# Side-chain swaps in a minibinder against an archaeal DUF309 protein

The target was a DUF309 domain-containing protein from Archaea: MAPLGMSDDELWRAALRHHNACDYHEAHELFEDLWLELGNRADKDIVQALAQADALAVHLETGNLRAAQRLMRQLPQLAAALPDAWRGAELRPLREWVGTVGATIPPQGDVPPAERRPPPSIGERSG

The starting binder had 68 residues: MSRAARLLEEVRAAVPFAGERDRRFLEVVIREIERDPDPDEEVESYLPGRLRRIRRIVREARERRRAQ

Structure prediction before any mutation:
Amino acid sequence: MAPLGMSDDELWRAALRHHNACDYHEAHELFEDLWLELGNRADKDIVQALAQADALAVHLETGNLRAAQRLMRQLPQLAAALPDAWRGAELRPLREWVGTVGATIPPQGDVPPAERRPPPSIGERSG
Amino acid sequence: MSRAARLLEEVRAAVPFAGERDRRFLEVVIREIERDPDPDEEVESYLPGRLRRIRRIVREARERRRAQ
Repeated sequence: MAPLGMSDDELWRAALRHHNACDYHEAHELFEDLWLELGNRADKDIVQALAQADALAVHLETGNLRAAQRLMRQLPQLAAALPDAWRGAELRPLREWVGTVGATIPPQGDVPPAERRPPPSIGERSG
Repeated sequence: MSRAARLLEEVRAAVPFAGERDRRFLEVVIREIERDPDPDEEVESYLPGRLRRIRRIVREARERRRAQ
């Protein structure tokens, strides 16, 4: 779903809505759209981490261990670099989820991860 | 011919006939496949929606090419 004419802010809000509704496949596509639109490398890296976290959520739901393992080549470093908050949203819980769930994914092999917990919601920054 | 090589050939052929946003997306796909040490595994790992998006763009590009 490629939303024509959507601003960066509209893409951001739509991606968050889908993520928080546990619609991780659609959230991933919207974060990719936002990634394509952003011109700043630091901002692109943030959105890339979010897109990959949602892709991981889908792969864990569908049992695609191989694809999850491939994300772990890059996602841990991207997620570790996430700021505590960005564009009004708290990102610390997602950073922690990637670190925790990622540690349960073996670098190779067919043994499924012991935990397939979905990512946390991305809430507004309080205060 | 490998799965990644086949996809790359189709995507490259589509780029000149894709709209601007779709072209930027295909160029990302090309870079990702070209830089991956195991491109067949990369393509195999795509989410279904990504494959559908690529197929749509390629199909539309072929239609534009044929209309010329």

The site was mostly helical. On the target, it ran from an acidic stretch (Glu29, Glu32, Asp33, Glu37) beside Trp35 and Leu36, through a patch formed by His25, His28, Ala55, Val58 and His59, to a basic cluster (Arg66, Arg70, Arg73).

All structures and effects described here came from a computational model and are plausible predictions, unconfirmed by experiment. Each round swapped binder residues in the best design so far, called the reference, and was compared with it.

## Round 1: aspartate in place of Glu41

The binder's Glu41, in helix 3, formed a salt bridge with the target's Arg66 and lay against Arg70. The swap was predicted to impair binding and was dropped. Asp41 paired with both arginines, but the binder's Glu42 lost its bridge to the target's Arg73. The shorter side chain may have disturbed the neighboring charge network.

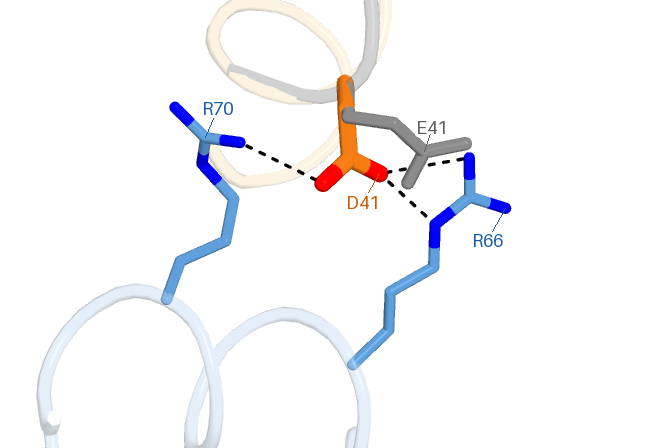
Aspartate in place of Glu41 with the target's Arg66 and Arg70; close-ups show the old side chain in gray, the new in orange and target residues in blue. Only one of the repeated predictions is pictured each time, with dashes for its possible hydrogen bonds; some don't hold up in repeat predictions, and the text doesn't count them.

## Round 2: asparagine in place of Arg21

Arg21, in helix 2, paired with the target's Glu37. The variant was predicted to bind far worse and was discarded. The model could not place it reliably, perhaps because a short, neutral amide cannot replace arginine's reach and charge.

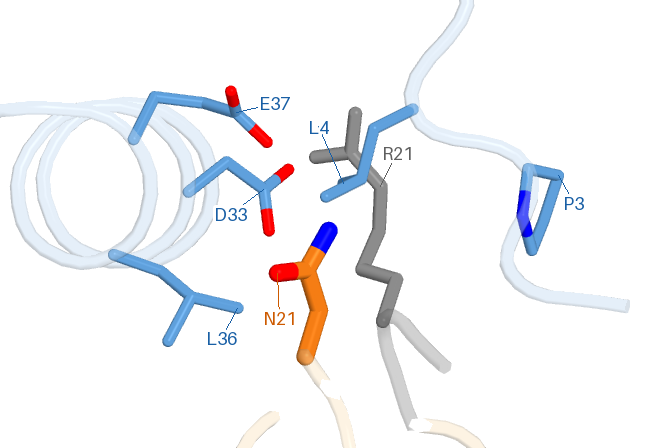
Asparagine in place of Arg21, near the target's Asp33, Leu36 and Glu37.

## Round 3: histidine in place of Arg53

From helix 4, Arg53 made a salt bridge to the target's Asp33. Histidine was expected to hurt badly and was not kept. No dependable pose emerged; a shorter, mostly uncharged residue probably suited this acidic surface poorly.

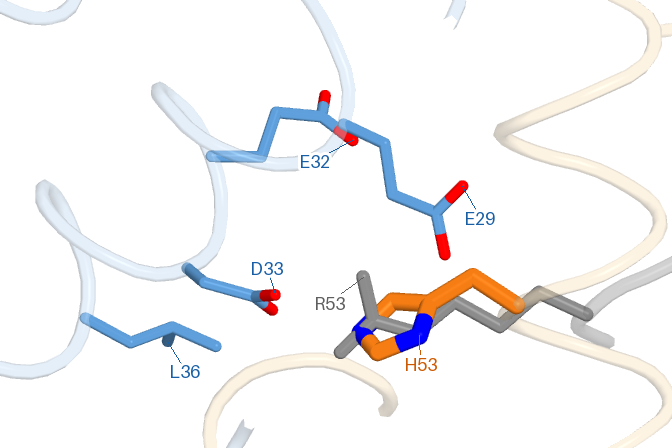
Histidine in place of Arg53, near the target's Glu29, Glu32 and Asp33.

## Round 4: alanine in place of Arg24, isoleucine in place of Glu41, glutamine in place of Arg52

Arg24, in helix 2, paired with the target's Glu37, Glu41 bridged to its Arg66, and Arg52, in helix 4, grazed its His25. Together the swaps were computed to be highly unfavorable, and the reference stood. The binder's position became uncertain. Removing charge partners at both ends of the site was a likely cause, although no swap was isolated.

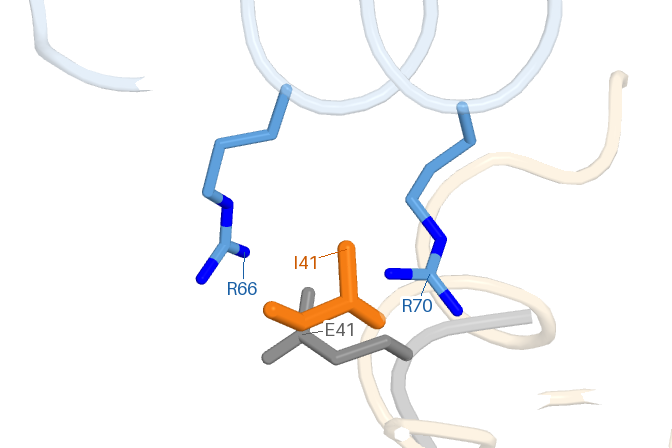
Isoleucine in place of Glu41, with the target's Arg66 and Arg70.

## Round 5: serine in place of Asp36, glycine in place of Glu41, histidine in place of Arg52

The loop residue Asp36 paired with the target's Arg70 and Arg73, Glu41 paired with its Arg66, and Arg52 brushed its His25. This set was predicted to impair binding severely and was rejected. No trustworthy complex resulted. The basic cluster had lost acidic partners, and glycine may also have loosened helix 3.

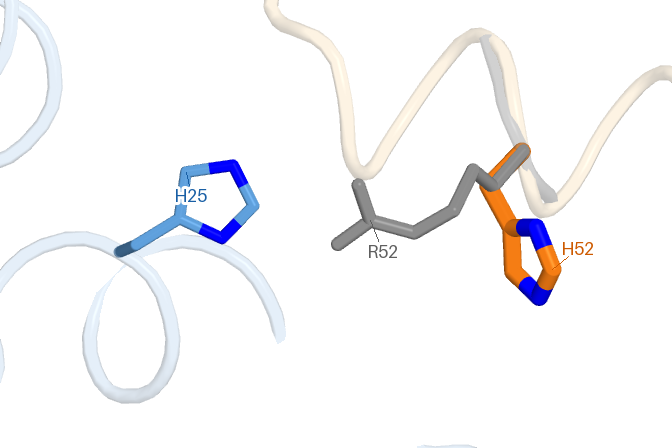
Histidine in place of Arg52, overlaid on the reference pose near the target's His25.

## Round 6: lysine in place of Glu41, asparagine in place of Ser45, phenylalanine in place of Leu47

Glu41 bridged to the target's Arg66, and Ser45, also in helix 3, rested on its Ala67. The loop residue Leu47 nestled among the target's His25, His28, Ala55, Val58 and His59. Much worse binding was predicted, so the reference remained. The pose was unreliable; charge repulsion at position 41 or crowding at 45 or 47 could each have contributed.

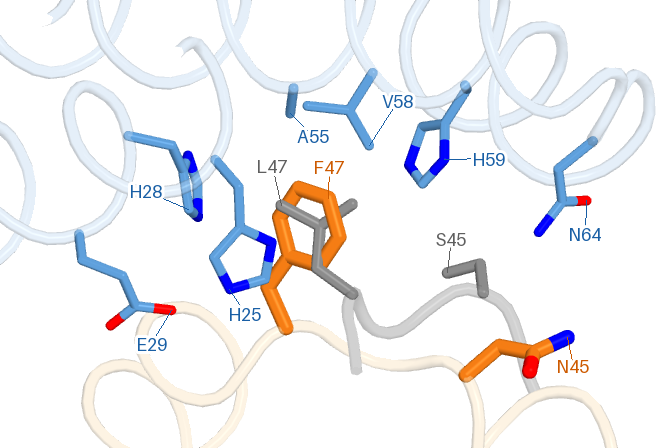
Phenylalanine in place of Leu47 and asparagine in place of Ser45, near the target's His25, His28, Val58, His59 and Asn64.

## Round 7: isoleucine in place of Glu42

Glu42, in helix 3, formed salt bridges with the target's Arg70 and Arg73. The swap was expected to hurt considerably and was dropped. Ile42 only lay against Arg70, although the binder's Glu41 gained a bridge to that arginine and Ser45 a backbone hydrogen bond to the target's His59. Lost charge need not have been the explanation, since isoleucine branches close to the backbone and may have fitted this helical position awkwardly.

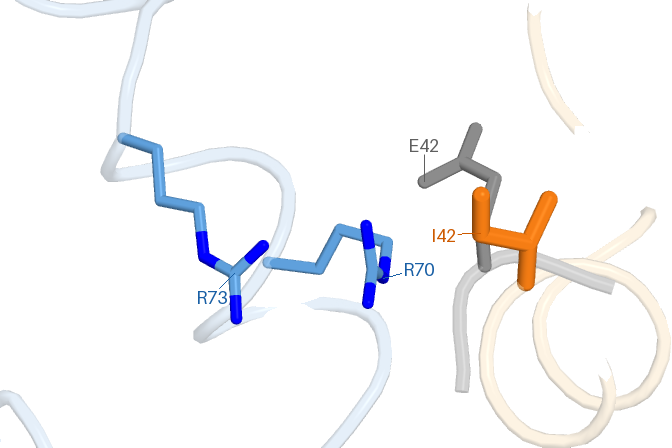
Isoleucine in place of Glu42, with the target's Arg70 and Arg73.

## Round 8: methionine in place of Arg21, asparagine in place of Arg24

Both binder arginines paired with the target's Glu37. The variant was predicted to bind much worse and was set aside. Met21 merely skimmed Glu37, and Asn24 made no lasting contact, suggesting that this acidic edge needed a positive partner.

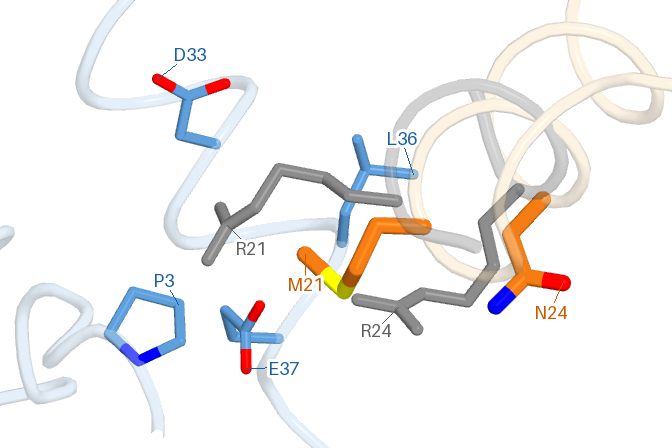
Methionine in place of Arg21 and asparagine in place of Arg24, near the target's Asp33, Leu36 and Glu37.

## Round 9: serine in place of Leu47

Leu47 occupied the patch around the target's Ala55 and Val58. Serine was computed to be strongly unfavorable and was not retained. The model found no convincing placement, probably because a small, polar side chain left this greasy surface unfilled.

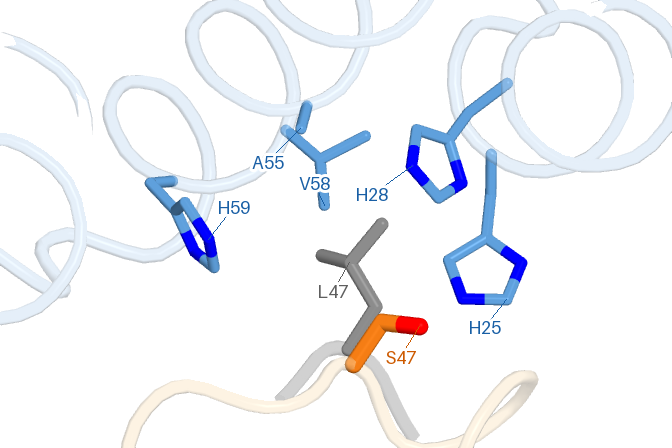
Serine in place of Leu47, overlaid on the reference pose with the target's His25, His28, Ala55, Val58 and His59.

## Round 10: proline in place of Glu42, glutamine in place of Ser45, lysine in place of Arg53

Glu42 paired with the target's Arg70 and Arg73, Ser45 touched its Ala67, and Arg53 bridged to its Asp33. The combination was predicted to impair binding greatly and was discarded. The pose was again uncertain. Proline may have distorted helix 3, but the other swaps could not be cleared of blame.

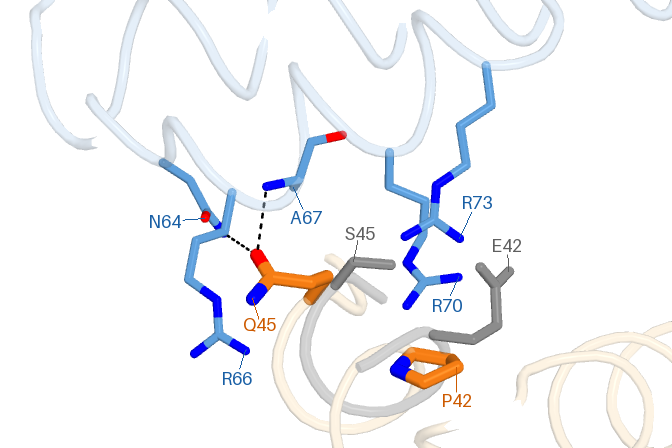
Glutamine in place of Ser45 and proline in place of Glu42, near the target's Ala67, Arg70 and Arg73.

## Round 11: methionine in place of Glu41

Glu41 paired with the target's Arg66 and leaned on Arg70. Methionine was expected to hurt, leaving the reference unchanged. It lay against both arginines without a salt bridge, while the binder's Arg21 gained one to the target's Asp33. Taken with round 1, this suggested that position 41 benefited from both glutamate's length and its charge.

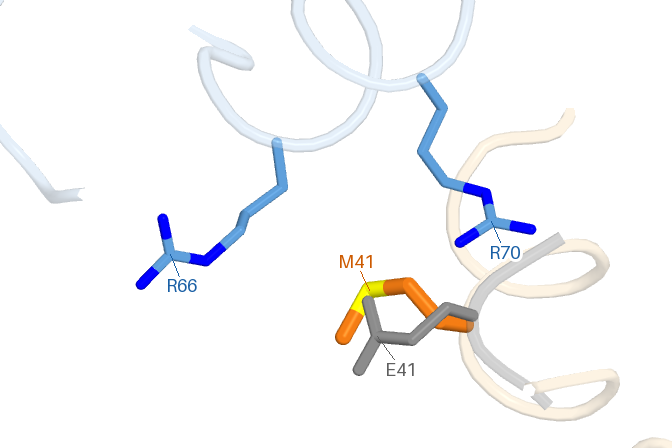
Methionine in place of Glu41, with the target's Arg66 and Arg70.

## Round 12: isoleucine in place of Arg21, arginine in place of Glu41

Arg21 bridged to the target's Glu37, and Glu41 to its Arg66. The pair of swaps was computed to be very unfavorable and was rejected. No reliable arrangement appeared, plausibly because one swap removed an attraction while the other pointed a positive charge at the basic cluster.

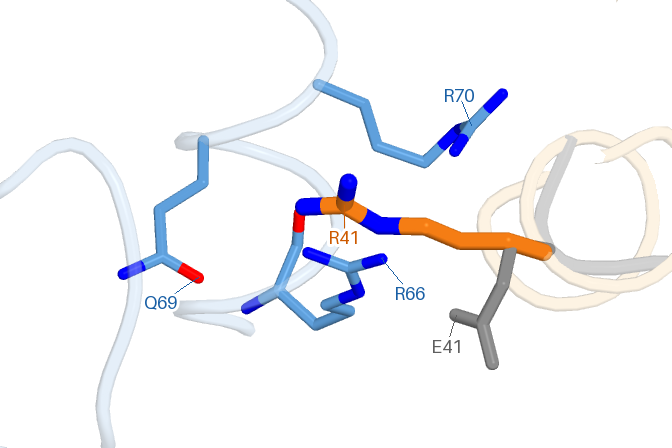
Arginine in place of Glu41, overlaid on the reference pose with the target's Arg66, Gln69 and Arg70.

## Round 13: tyrosine in place of Phe17, serine in place of Gly49

Phe17, in helix 1, had no persistent target contact, while the backbone of Gly49, in helix 4, hydrogen-bonded to the target's His25. The variant was predicted to bind better and became the reference. Ser49 both hydrogen-bonded to His25 and pressed against it, and the binder's Arg53 gained packing and a salt bridge with the target's Glu29. Tyr17 stayed out of contact, making serine the likelier contributor, though neither was tested alone.

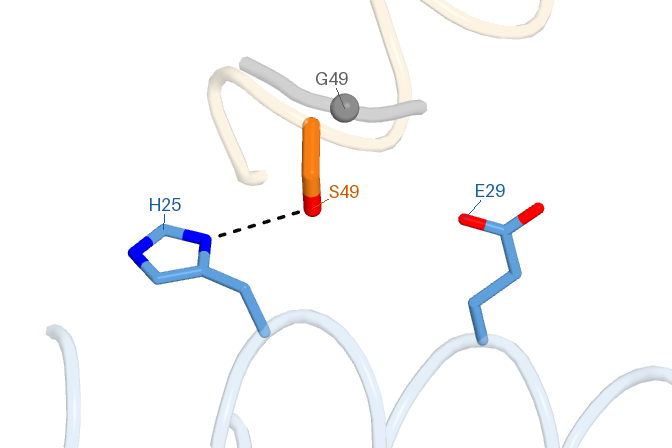
Serine in place of Gly49, with the target's His25 and Glu29.

## Round 14: leucine in place of Phe25

The binder's Phe25, in helix 2, rested on the target's Leu36. Leucine was predicted to improve binding and was carried forward. It touched the target's Glu32 as well as Leu36, although the binder's Arg24 lost a hydrogen bond to the Leu36 backbone. The smaller side chain may have settled more closely against the target helix.

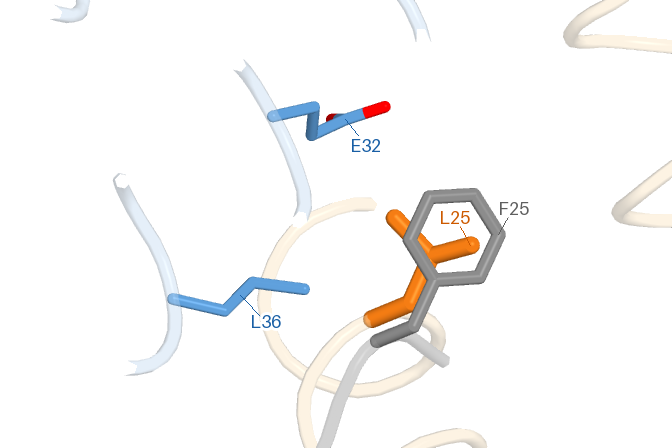
Leucine in place of Phe25, with the target's Glu32 and Leu36.

## Round 15: glycine in place of Asp22, glutamine in place of Arg35, isoleucine in place of Leu47

Asp22 and Arg35, both in helix 2, made no sustained target contact. Leu47 now touched the target's His28, Ala55 and Val58. Binding was predicted to stay about the same, and the swaps were not adopted. Gly22 and Gln35 remained out of contact, while Ile47 also reached the target's His25 and His59. Either that broader contact added little, or the other swaps offset it.

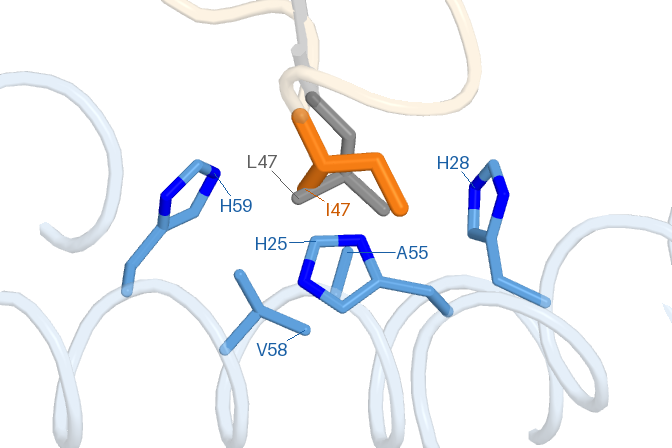
Isoleucine in place of Leu47, with the target's His25, His28, Ala55, Val58 and His59.

## Round 16: glycine in place of Glu20, leucine in place of Glu42, isoleucine in place of Leu47

Glu20, in a loop, had no regular target contact. Glu42 paired with the target's Arg70 and Arg73, and Leu47 touched its His28, Ala55 and Val58. The set was expected to help and became the reference.

Gly20 made no contact, Leu42 lay against Arg70, and Ile47 again added the target's His25 and His59. The binder's Arg21 gained a bridge to the target's Asp33 and packing on Asp33 and Leu36, while Asp36 lost its bridge to the target's Arg73. Glycine may have let Arg21 shift, and leucine generally suits helices better than the isoleucine of round 7. No single swap could be credited.

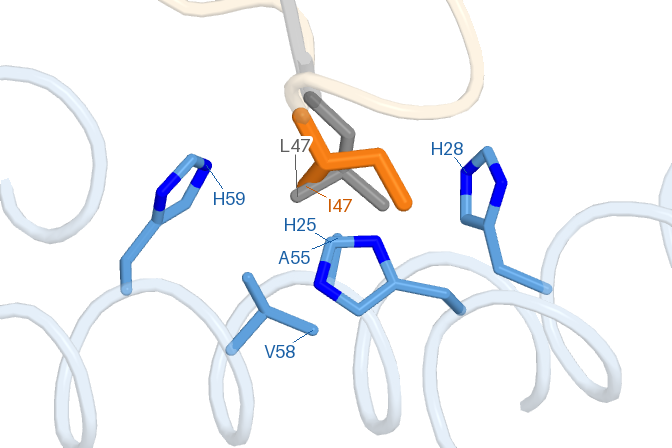
Isoleucine in place of Leu47, shown among the target's His25, His28, Ala55, Val58 and His59.

## The resulting design

The best design came from round 16: MSRAARLLEEVRAAVPYAGGRDRRLLEVVIREIERDPDPDELVESYIPSRLRRIRRIVREARERRRAQ

It carried Tyr17, Gly20, Leu25, Leu42, Ile47 and Ser49. It was predicted to bind far better than the start, with a confidently modelled interface.

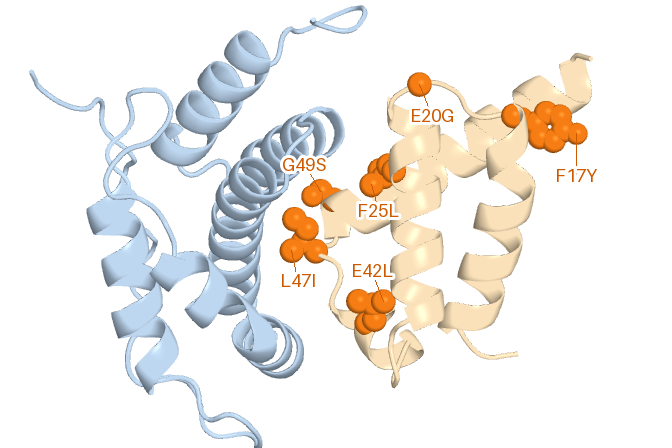
The final complex, with the target pale blue, the binder pale orange and side chains that differ from the start as orange spheres.

## What the target wants from a binder

Along the target's acidic stretch, the predictions favored long, positive side chains. Binder Arg21 paired with Asp33 and Glu37, and Arg53 with Glu29 and Asp33. Arg24 and Arg50 paired with Glu37 and Glu32, respectively, though neither was varied alone. Nearby, leucine was preferred to phenylalanine at binder position 25, and Val28 covered the target's Trp35.

In the central patch, the predictions favored leucine or isoleucine at binder position 47. They also supported small residues close by, less directly: Ser49 against the target's His25, and Ser45 against its His59 and Ala67.

At the basic cluster, they favored the binder's Glu41, which finally bridged to the target's Arg66, Arg70 and Arg73, supported by Asp36. Position 42 could do without a charge, accepting leucine alongside other swaps.

The predictions argued against short, uncharged residues at binder positions 21 and 53, a shorter or neutral side chain at 41, isoleucine at 42 and serine at 47. Positive charge at 41 and proline at 42 also looked risky, but were tried only in combinations.